Biochemist: The target is the tRNA threonylcarbamoyladenosine biosynthesis protein TsaE from an Anaerolineae bacterium: MIILLSHSTNETERIGEALGRVMQPGDVVALIGDLGAGKTCLTRGIARGLGIDDAVTSPTFILVAEYTTARGFTLYHADCYRLGDAAVAEAESIGLAEMMEGQGVAVVEWAERIARLLPGDTLWIELVAVDDGKRQLTVQGNGSRTRSLMQTLESLDTVPCC

The starting antibody Fv, numbered sequentially along each chain, is: VH: QVQLVQSGAEVKKPGASVKVSCKASGYDFTDSVMHWVRQAPGQGLEWMGTIIVDDDTPNYAQKFQGRVSMTRDTSTSTVYMELSSLRYEDTAVYYCARQPVKQVGDIRLARGGLFDYWGQGTLVTVSS VL: QSVLTQPASVSGSPGQSITISCTGTSSDILGYNQVSWYQQHPGKAPKLMIYENSKRPSGVSSRFSGSKSGNTASLTISGLQAEDEADYYCFSYTFNQGNVFGGGTKLTVL

In silico complex, binder last:
């Protein structure tokens, strides 16, 4: 488990960009945090690192948005906020698990609602707002891909946003 | 060598406040998150909160929200924990514990659950 | 609301191996969380024994090892010695409760 201390929206996006630059097909990033904690901000950074030029916004109403990356695979951006008490069954009925098993990468907001559908080698990031613009990111993973992603964050030179 | 030296034992009445100090030496004081942990007599360890020393940013356990204040003084390399509206159940040994922080590019990084050095503890007794 | 559950006590004889468990409750995503272990002798501050499930800090004997499977973390002490008699606490960051210690386990060496 590593803890990253972000002082601004720009730093949070740069953390995401660093992940996006090294993510590979099959990778899943699960995001946890309250409304306004910075999940979509981190996702915009990830999308930038994947070479996505489109405006990335939360897909809350459509559940899943798909983006073509510069490296020839798909980003699946899911938001589980609206899933009810049977969230796992609802996610299965719309094919969310099959999307995550494809040849792309996934970023899942409110991921705790479907935790048991996610691969064992999922990178979990909790975002907590600790002051205006400041975020604490708690990053955990126990598999080979997630350890590699965490190692990138441990040794990364931050790249500028935009 | 890293040391955390806490202030001495205190006896307080219910409704009072206590302020415990923890003076750090042997490392760059700003390269740390300082945690506060208490232990009631015969009980387990209870996490109370943190202060990010470099930017003076506290984070408190919800149980203590509104009663606890964590601050620091970089000129003396000292962190403080103040607990107000004391009750009999606040009788405990209070520990400070260091979590190291390193710079990785522009990012500050800490390893979760890595409290490598602890203060000696400060007994606070609440009695009438 | 996750609470880390430890047995209240365990015991062993010198030279034996013992294991102390730390289990997250149901609906907790503790399977993703990493666990630390602390040793505390009477009247002393806690000492870090294991972090990140299985890593030993410098100066901790290789007789201490940690592992995690699903929602259960384990601290194993091999070649049990009299000085191992202490209280042991697991610690984790949980998504429902934040930073939390387990209830503690008293190890008695017979």
């Amino acid at each position: 488990m590593i803890i990253l201390l972000s002082h601004s929206t720009n730093e949070t996006e740069r953390i995401g960009e660093a992940l996006g630059r090294v993510m590979q097909p099959g990778d899943v990033v699960a995001l946890i945090g309250d409304l306004g904690a910075g999940k979509t901000c981190l996702t915009r950074g990830i999308a930038r690192g994947l070479g996505i030029d489109d405006a990335v916004t939360s897909p809350t109403f459509i559940l899943v948005a798909e983006y073509t990356t510069a490296r020839g695979f798909t980003l699946y951006h899911a938001d589980c906020y609206r899933l009810g008490d049977a969230a796992v069954a609802e996610a299965e009925s719309i094919g969310l698990a099959e999307m995550m098993e494809g040849q792309g990468v996934a970023v899942v907001e409110w991921a705790e609602r479907i935790a048991r559908l996610l691969p064992g080698d999922t990178l979990w990031i909790e975002l907590v707002a600790v002051d205006d613009g400041k975020r604490q990111l708690t990053v955990q993973g126990n598999g080979s891909r997630t350890r590699s992603l965490m190692q990138t964050l441990e040794s990364l030179d931050t790249v500028p946003c935009c | 060598q890293v040391q955390l030296v806490q202030s001495g034992a205190e006896v307080k009445k219910p409704g009072a406040s206590v302020k415990v100090s923890c003076k750090a030496s042997g490392y760059d004081f700003t390269d740390s998150v300082m945690h506060w942990v208490r232990q009631a007599p015969g009980q387990g360890l209870e996490w109370m909160g943190t202060i990010i020393v470099d930017d003076d940013t506290p984070n408190y356990a919800q149980k203590f929200q509104g009663r606890v204040s964590m601050t620091r003084d970089t000129s003396t390399s000292t962190v403080y924990m103040e607990l107000s509206s004391l009750r009999y159940e606040d009788t405990a040994v209070y520990y400070c514990a260091r979590q190291p922080v390193k710079q990785v590019g522009d990012i500050r990084l800490a390893r979760g659950g890595l409290f490598d050095y602890w203060g000696q503890g400060t007994l606070v007794t609440v009695s009438s | 609301q996750s609470v880390l559950t430890q047995p209240a006590s365990v015991s062993g004889s010198p030279g034996q191996s013992i294991t102390i468990s730390c289990t997250g409750t149901s609906s907790d995503i503790l399977g993703y969380n990493q666990v630390s272990w602390y040793q505390q002798h009477p009247g002393k501050a806690p000492k870090l024994m294991i972090y990140e499930n299985s890593k030993r800090p410098s100066g901790v004997s290789s007789r201490f090892s940690g592992s995690k499977s699903g929602n259960t973390a384990s601290l194993t002490i091999s070649g049990l010695q009299a000085e191992d008699e202490a209280d042991y606490y697991c610690f984790s960051y949980t998504f429902n409760q934040g930073n939390v210690f387990g209830g503690g386990t008293k190890l008695t060496v017979l």

Structural biologist: Every structure and binding effect discussed here is predicted, and none is measured.

Biochemist: Does heavy L109R improve binding?

Structural biologist: No, it is a predicted regression. The replacement puts a charged side chain in place of a hydrophobic one in CDR-H3. Neither version settles into a reliable pose, so contacts cannot explain the difference. The starting design remains the current lead.

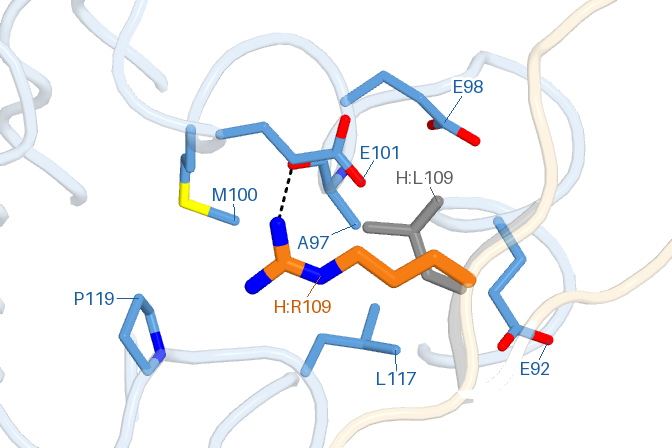
Heavy L109R near target E92, E98 and E101, with the old binder laid onto the new pose, the old side chain gray, the new one orange and target residues blue. Only one of the repeated predictions is pictured each time, with dashes for its possible hydrogen bonds; the text follows the consensus of the predictions, so the two can differ.

Biochemist: Is heavy R108P tolerated without loss of affinity?

Structural biologist: Yes, and predicted affinity even improves greatly. With arginine at this CDR-H3 position there is no trustworthy pose. Proline rests against target L5 and H7, and its backbone hydrogen-bonds to that of L5. Its ring restricts the loop, which may favor a shape that pairs with the target's strand. This becomes the current lead.

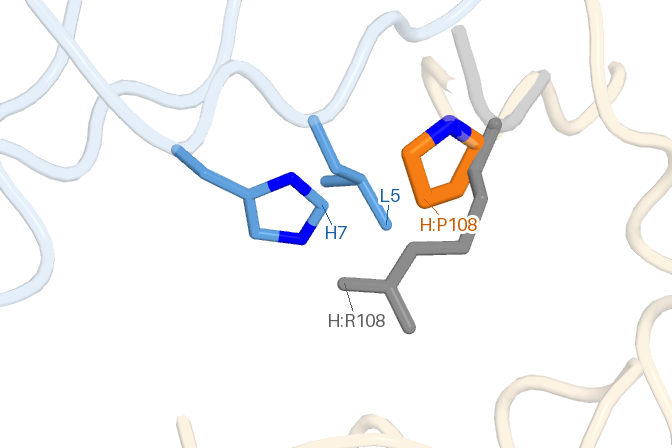
Heavy R108P with target L5 and H7.

Biochemist: Is binding gained or reduced with heavy G112A?

Structural biologist: Gained, by a wide predicted margin. Glycine at this CDR-H3 position already makes a backbone hydrogen bond with target M1. Alanine keeps it and adds packing against M1 and I3, so its methyl group probably fills a small hydrophobic space. Elsewhere, heavy D55 now touches target H7, heavy T57 hydrogen-bonds to target K134, and light Y93 hydrogen-bonds to target Q136. G112A joins R108P in the current lead.

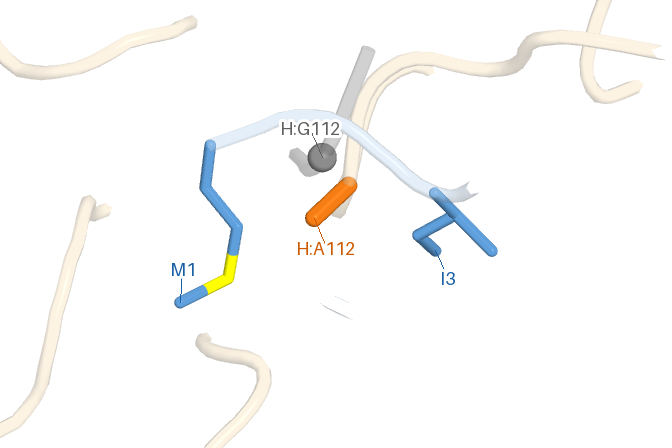
Heavy G112A with target M1 and I3.

Biochemist: If the binder carried light L30D, would it bind more strongly?

Structural biologist: No, it is expected to weaken sharply. The CDR-L1 leucine lies against target W124, and with aspartate the complex has no dependable pose. A short, charged side chain is probably a poor partner for that broad aromatic surface. Leucine stays.

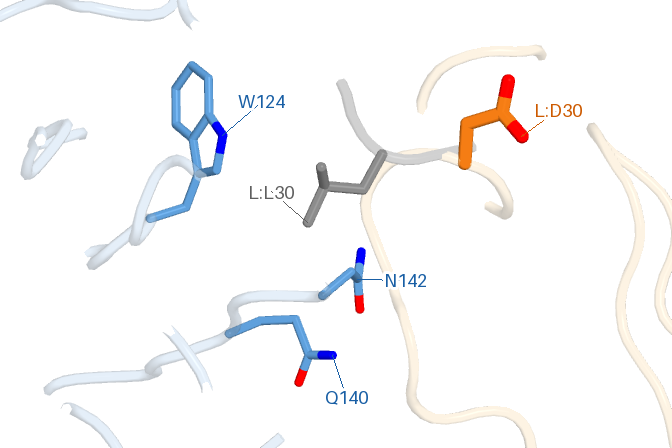
Light L30D near target W124, Q140 and N142, with the variant laid onto the earlier design's pose.

Biochemist: How does binding shift, if at all, with heavy D106Y?

Structural biologist: It shifts downward in the prediction. This CDR-H3 aspartate only grazes target H7 and E11, whereas tyrosine reaches target P160. Neighboring heavy G105 trades its backbone hydrogen bond to target R14 for one to T158, and heavy D55 loses its packing on H7. The bulky ring seems to disturb the loop more than its new contact repays, so the current lead stands.

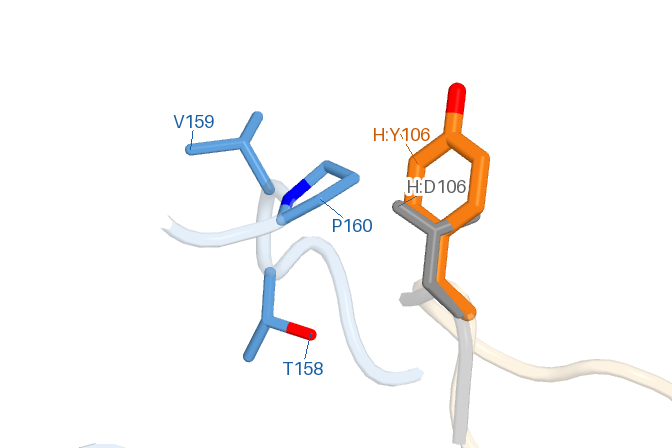
Heavy D106Y with target T158, V159 and P160.

Biochemist: Is heavy I107T worth synthesizing if I want tighter binding?

Structural biologist: No, it is predicted to bind worse. Isoleucine here in CDR-H3 nestles against target L4, E11 and I15. Threonine still touches L4 and hydrogen-bonds to E11, but loses I15. Heavy V104 picks up target S155, while heavy G105 loses its bond to R14. The new polar contact apparently cannot make up for the lost hydrophobic packing, and isoleucine is kept.

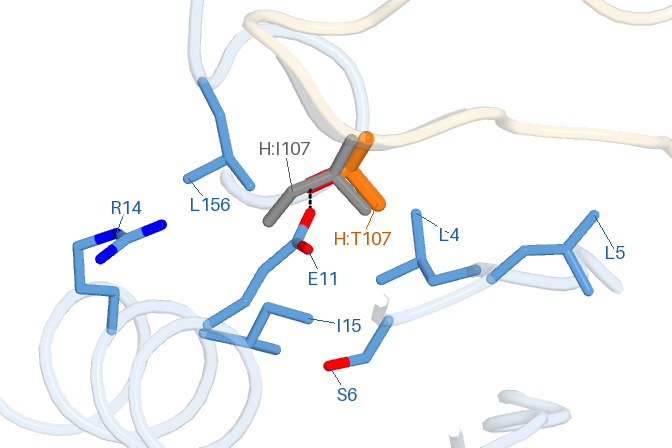
Heavy I107T with target residues including L4, E11, R14 and I15.

Biochemist: Is light F95L an improvement?

Structural biologist: No, the models show a large regression. This CDR-L3 phenylalanine sits among target M1, I32, W124, E126 and T138. With leucine, no convincing pose emerges. Leucine is hydrophobic too, so what is missing is probably the ring's size and flat shape. The current lead is unchanged.

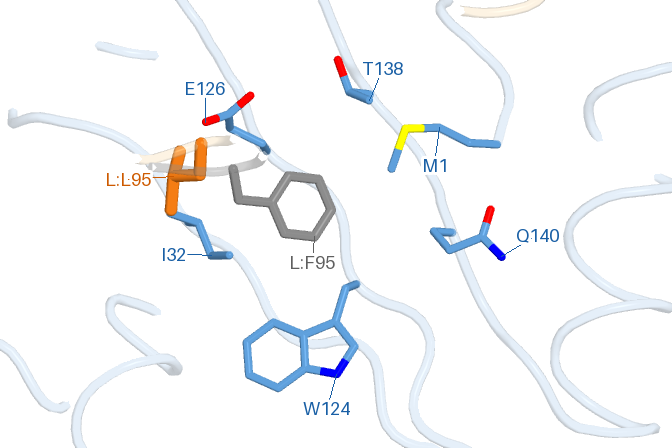
Light F95L near target M1, I32, W124, E126 and T138, with the variant laid onto the earlier design's pose.

Biochemist: Can the binder take light F95I without losing affinity?

Structural biologist: No, predicted affinity drops steeply. Isoleucine branches closer to the backbone than leucine, yet it also leaves the complex without a reliable pose. Both results suggest that the site around target I32 and W124 needs more than a medium-sized aliphatic group. Phenylalanine stays.

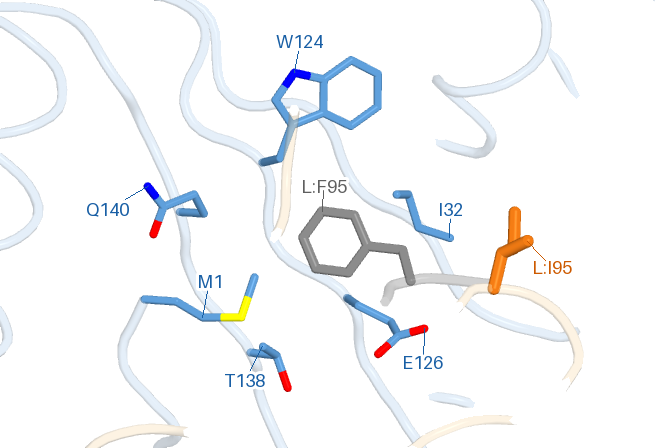
Light F95I near target M1, I32, W124, E126 and T138, with the variant laid onto the earlier design's pose.

Biochemist: Does heavy D106G gain or reduce binding?

Structural biologist: It gains predicted binding. Like aspartate, glycine only brushes target H7 and E11, and it adds a faint touch on T158, so contacts explain little. Glycine may let the loop turn more comfortably, which would fit the result with tyrosine, and removing a negative charge near E11 could also help. D106G is carried into the current lead.

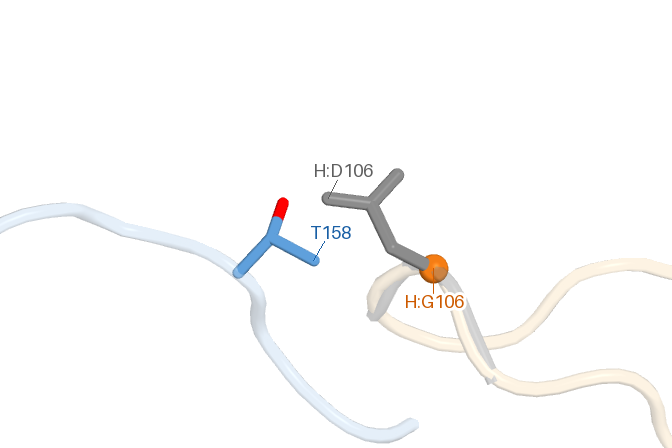
Heavy D106G with target T158.

Biochemist: Would binding get stronger with heavy L109A?

Structural biologist: No, it is predicted to become much weaker. In the current lead, this leucine packs against target I2, L4 and E154. With alanine, the pose is no longer dependable. A methyl group probably covers too little of that largely hydrophobic patch. Arginine also does worse here, though in the starting design, which suggests that both size and nonpolar character matter. Leucine is retained.

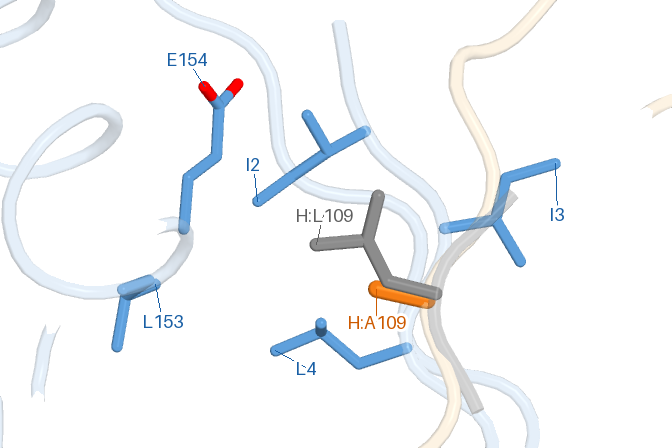
Heavy L109A with target I2, I3, L4, L153 and E154.

Biochemist: Which way does binding shift, if at all, with heavy P58T?

Structural biologist: Downward, according to the models. This CDR-H2 proline makes only glancing contact with target V130, and threonine makes no consistent contact. So small a change hardly explains the result. Proline may instead help hold the loop in shape, and it remains in the current lead.

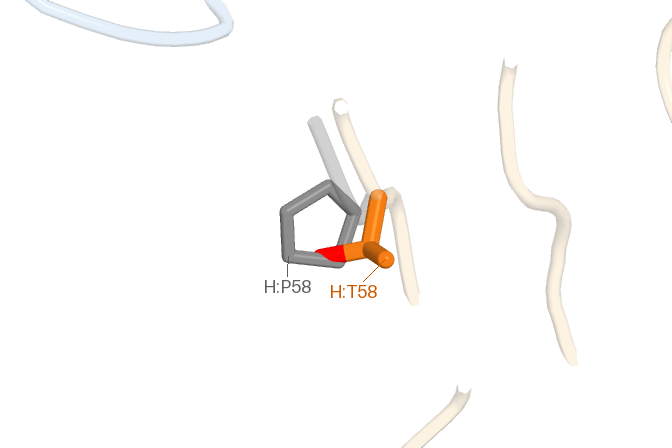
Heavy P58T, with no target residue close enough to be drawn.

Biochemist: For tighter binding, is heavy T57A worth making?

Structural biologist: No, it is expected to bind far worse. This CDR-H2 threonine leans on target V130 and hydrogen-bonds to K134, while alanine holds on to neither. The losses spread: heavy D54 gives up its hydrogen bond to target H7, heavy D55 its packing on H7, and heavy A112 its packing on I3. Threonine's methyl and hydroxyl together appear to seat this side of the interface, so it stays.

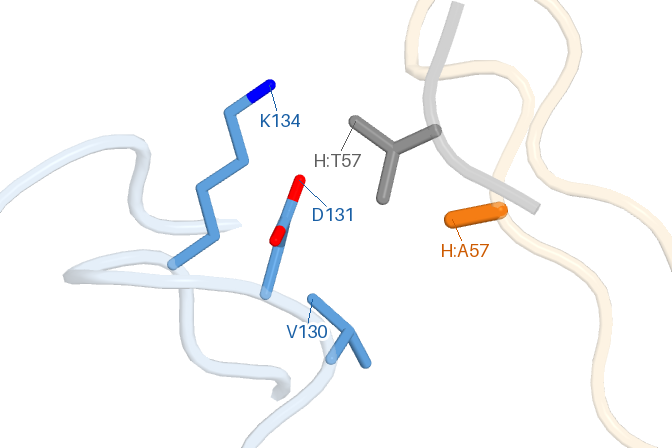
Heavy T57A with target V130, D131 and K134.

Biochemist: Does heavy G106S make for a better binder?

Structural biologist: No, it is a computed regression. Serine still skims target H7 and E11 and loses only glycine's faint contact with T158, which says little about the cause. With glycine favored over both serine and aspartate, and tyrosine worse than aspartate, backbone freedom or lack of room is a likelier explanation than charge alone. The current lead keeps glycine.

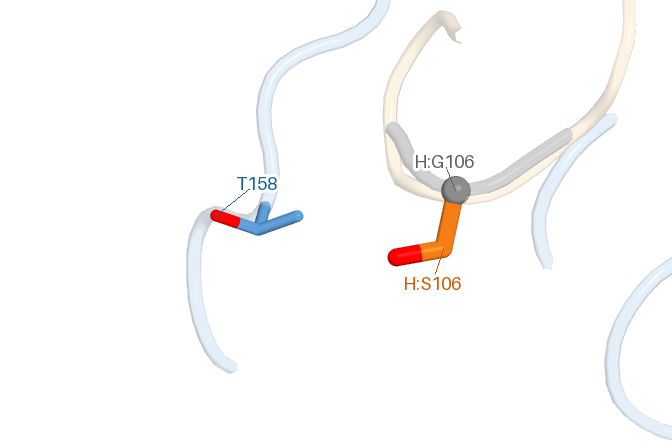
Heavy G106S with target T158.

Biochemist: Is affinity preserved with heavy T57E?

Structural biologist: No, much of the predicted affinity is lost. Glutamate keeps the packing on target V130 and replaces threonine's hydrogen bond to K134 with a salt bridge, but it also sits near the negative charge of target D131. Heavy D55 loses its own salt bridge to K134 and swaps packing on H7 for a hydrogen bond, while heavy D54 loses its bond to H7. Glutamate probably competes for the lysine and crowds an already acidic spot. Taken with alanine, this suggests a need for a compact, neutral side chain that can hydrogen-bond. Threonine stays.

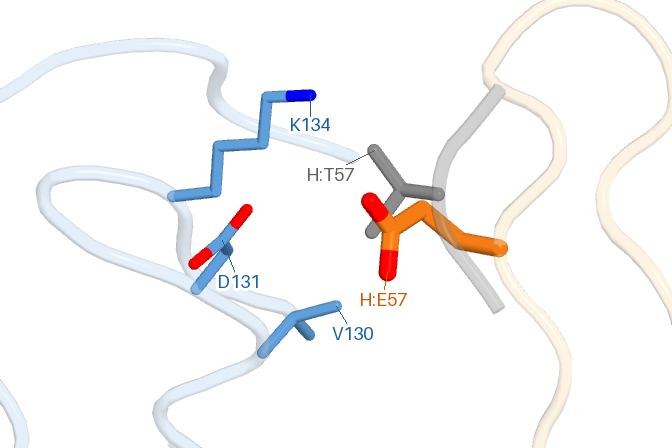
Heavy T57E with target V130, D131 and K134.

Biochemist: Which design is best overall?

Structural biologist: The one carrying heavy D106G, R108P and G112A, with the light chain unchanged. It has a confidently modelled interface and is predicted to bind far better than the start: VH: QVQLVQSGAEVKKPGASVKVSCKASGYDFTDSVMHWVRQAPGQGLEWMGTIIVDDDTPNYAQKFQGRVSMTRDTSTSTVYMELSSLRYEDTAVYYCARQPVKQVGGIPLARAGLFDYWGQGTLVTVSS VL: QSVLTQPASVSGSPGQSITISCTGTSSDILGYNQVSWYQQHPGKAPKLMIYENSKRPSGVSSRFSGSKSGNTASLTISGLQAEDEADYYCFSYTFNQGNVFGGGTKLTVL

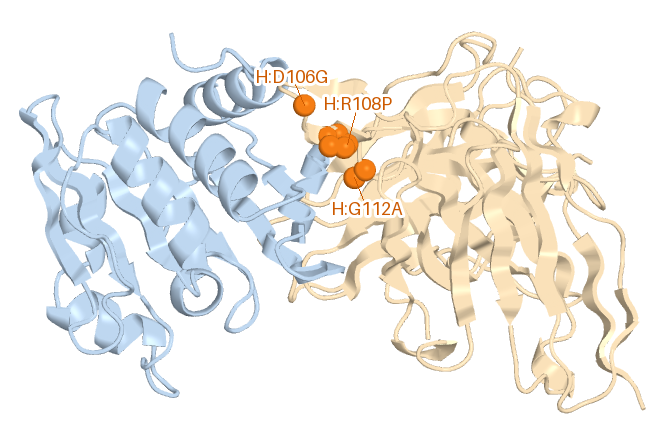
The whole final complex, with the target pale blue, the binder pale orange and the side chains that differ from the start as orange spheres.

Biochemist: What does this target want from a binder?

Structural biologist: The predictions favor a CDR-H3 that runs along the target's N-terminal strand, with heavy P108, A110 and A112 making backbone hydrogen bonds to target L5, I3 and M1. They favor rigid proline at heavy 108, a small methyl at 112, glycine at 106, and sizeable hydrophobic side chains at 107 and 109 to cover target I2, L4 and I15. Heavy R111 also forms a salt bridge with target E154, though its contribution is untested.

On the light chain, they favor the aromatic ring of F95 and the nonpolar L30 against the surface around target W124, with light Y93 hydrogen-bonding to target E126 and Q136. In CDR-H2, they favor neutral T57 beside target V130 and K134, supported by heavy P58, with heavy D55 supplying the salt bridge.

They disfavor shrinking the hydrophobic anchors or making them polar, placing a side chain at heavy 106, and adding negative charge near target D131. A new hydrogen bond or salt bridge is no predicted gain here when it comes at the expense of existing contacts.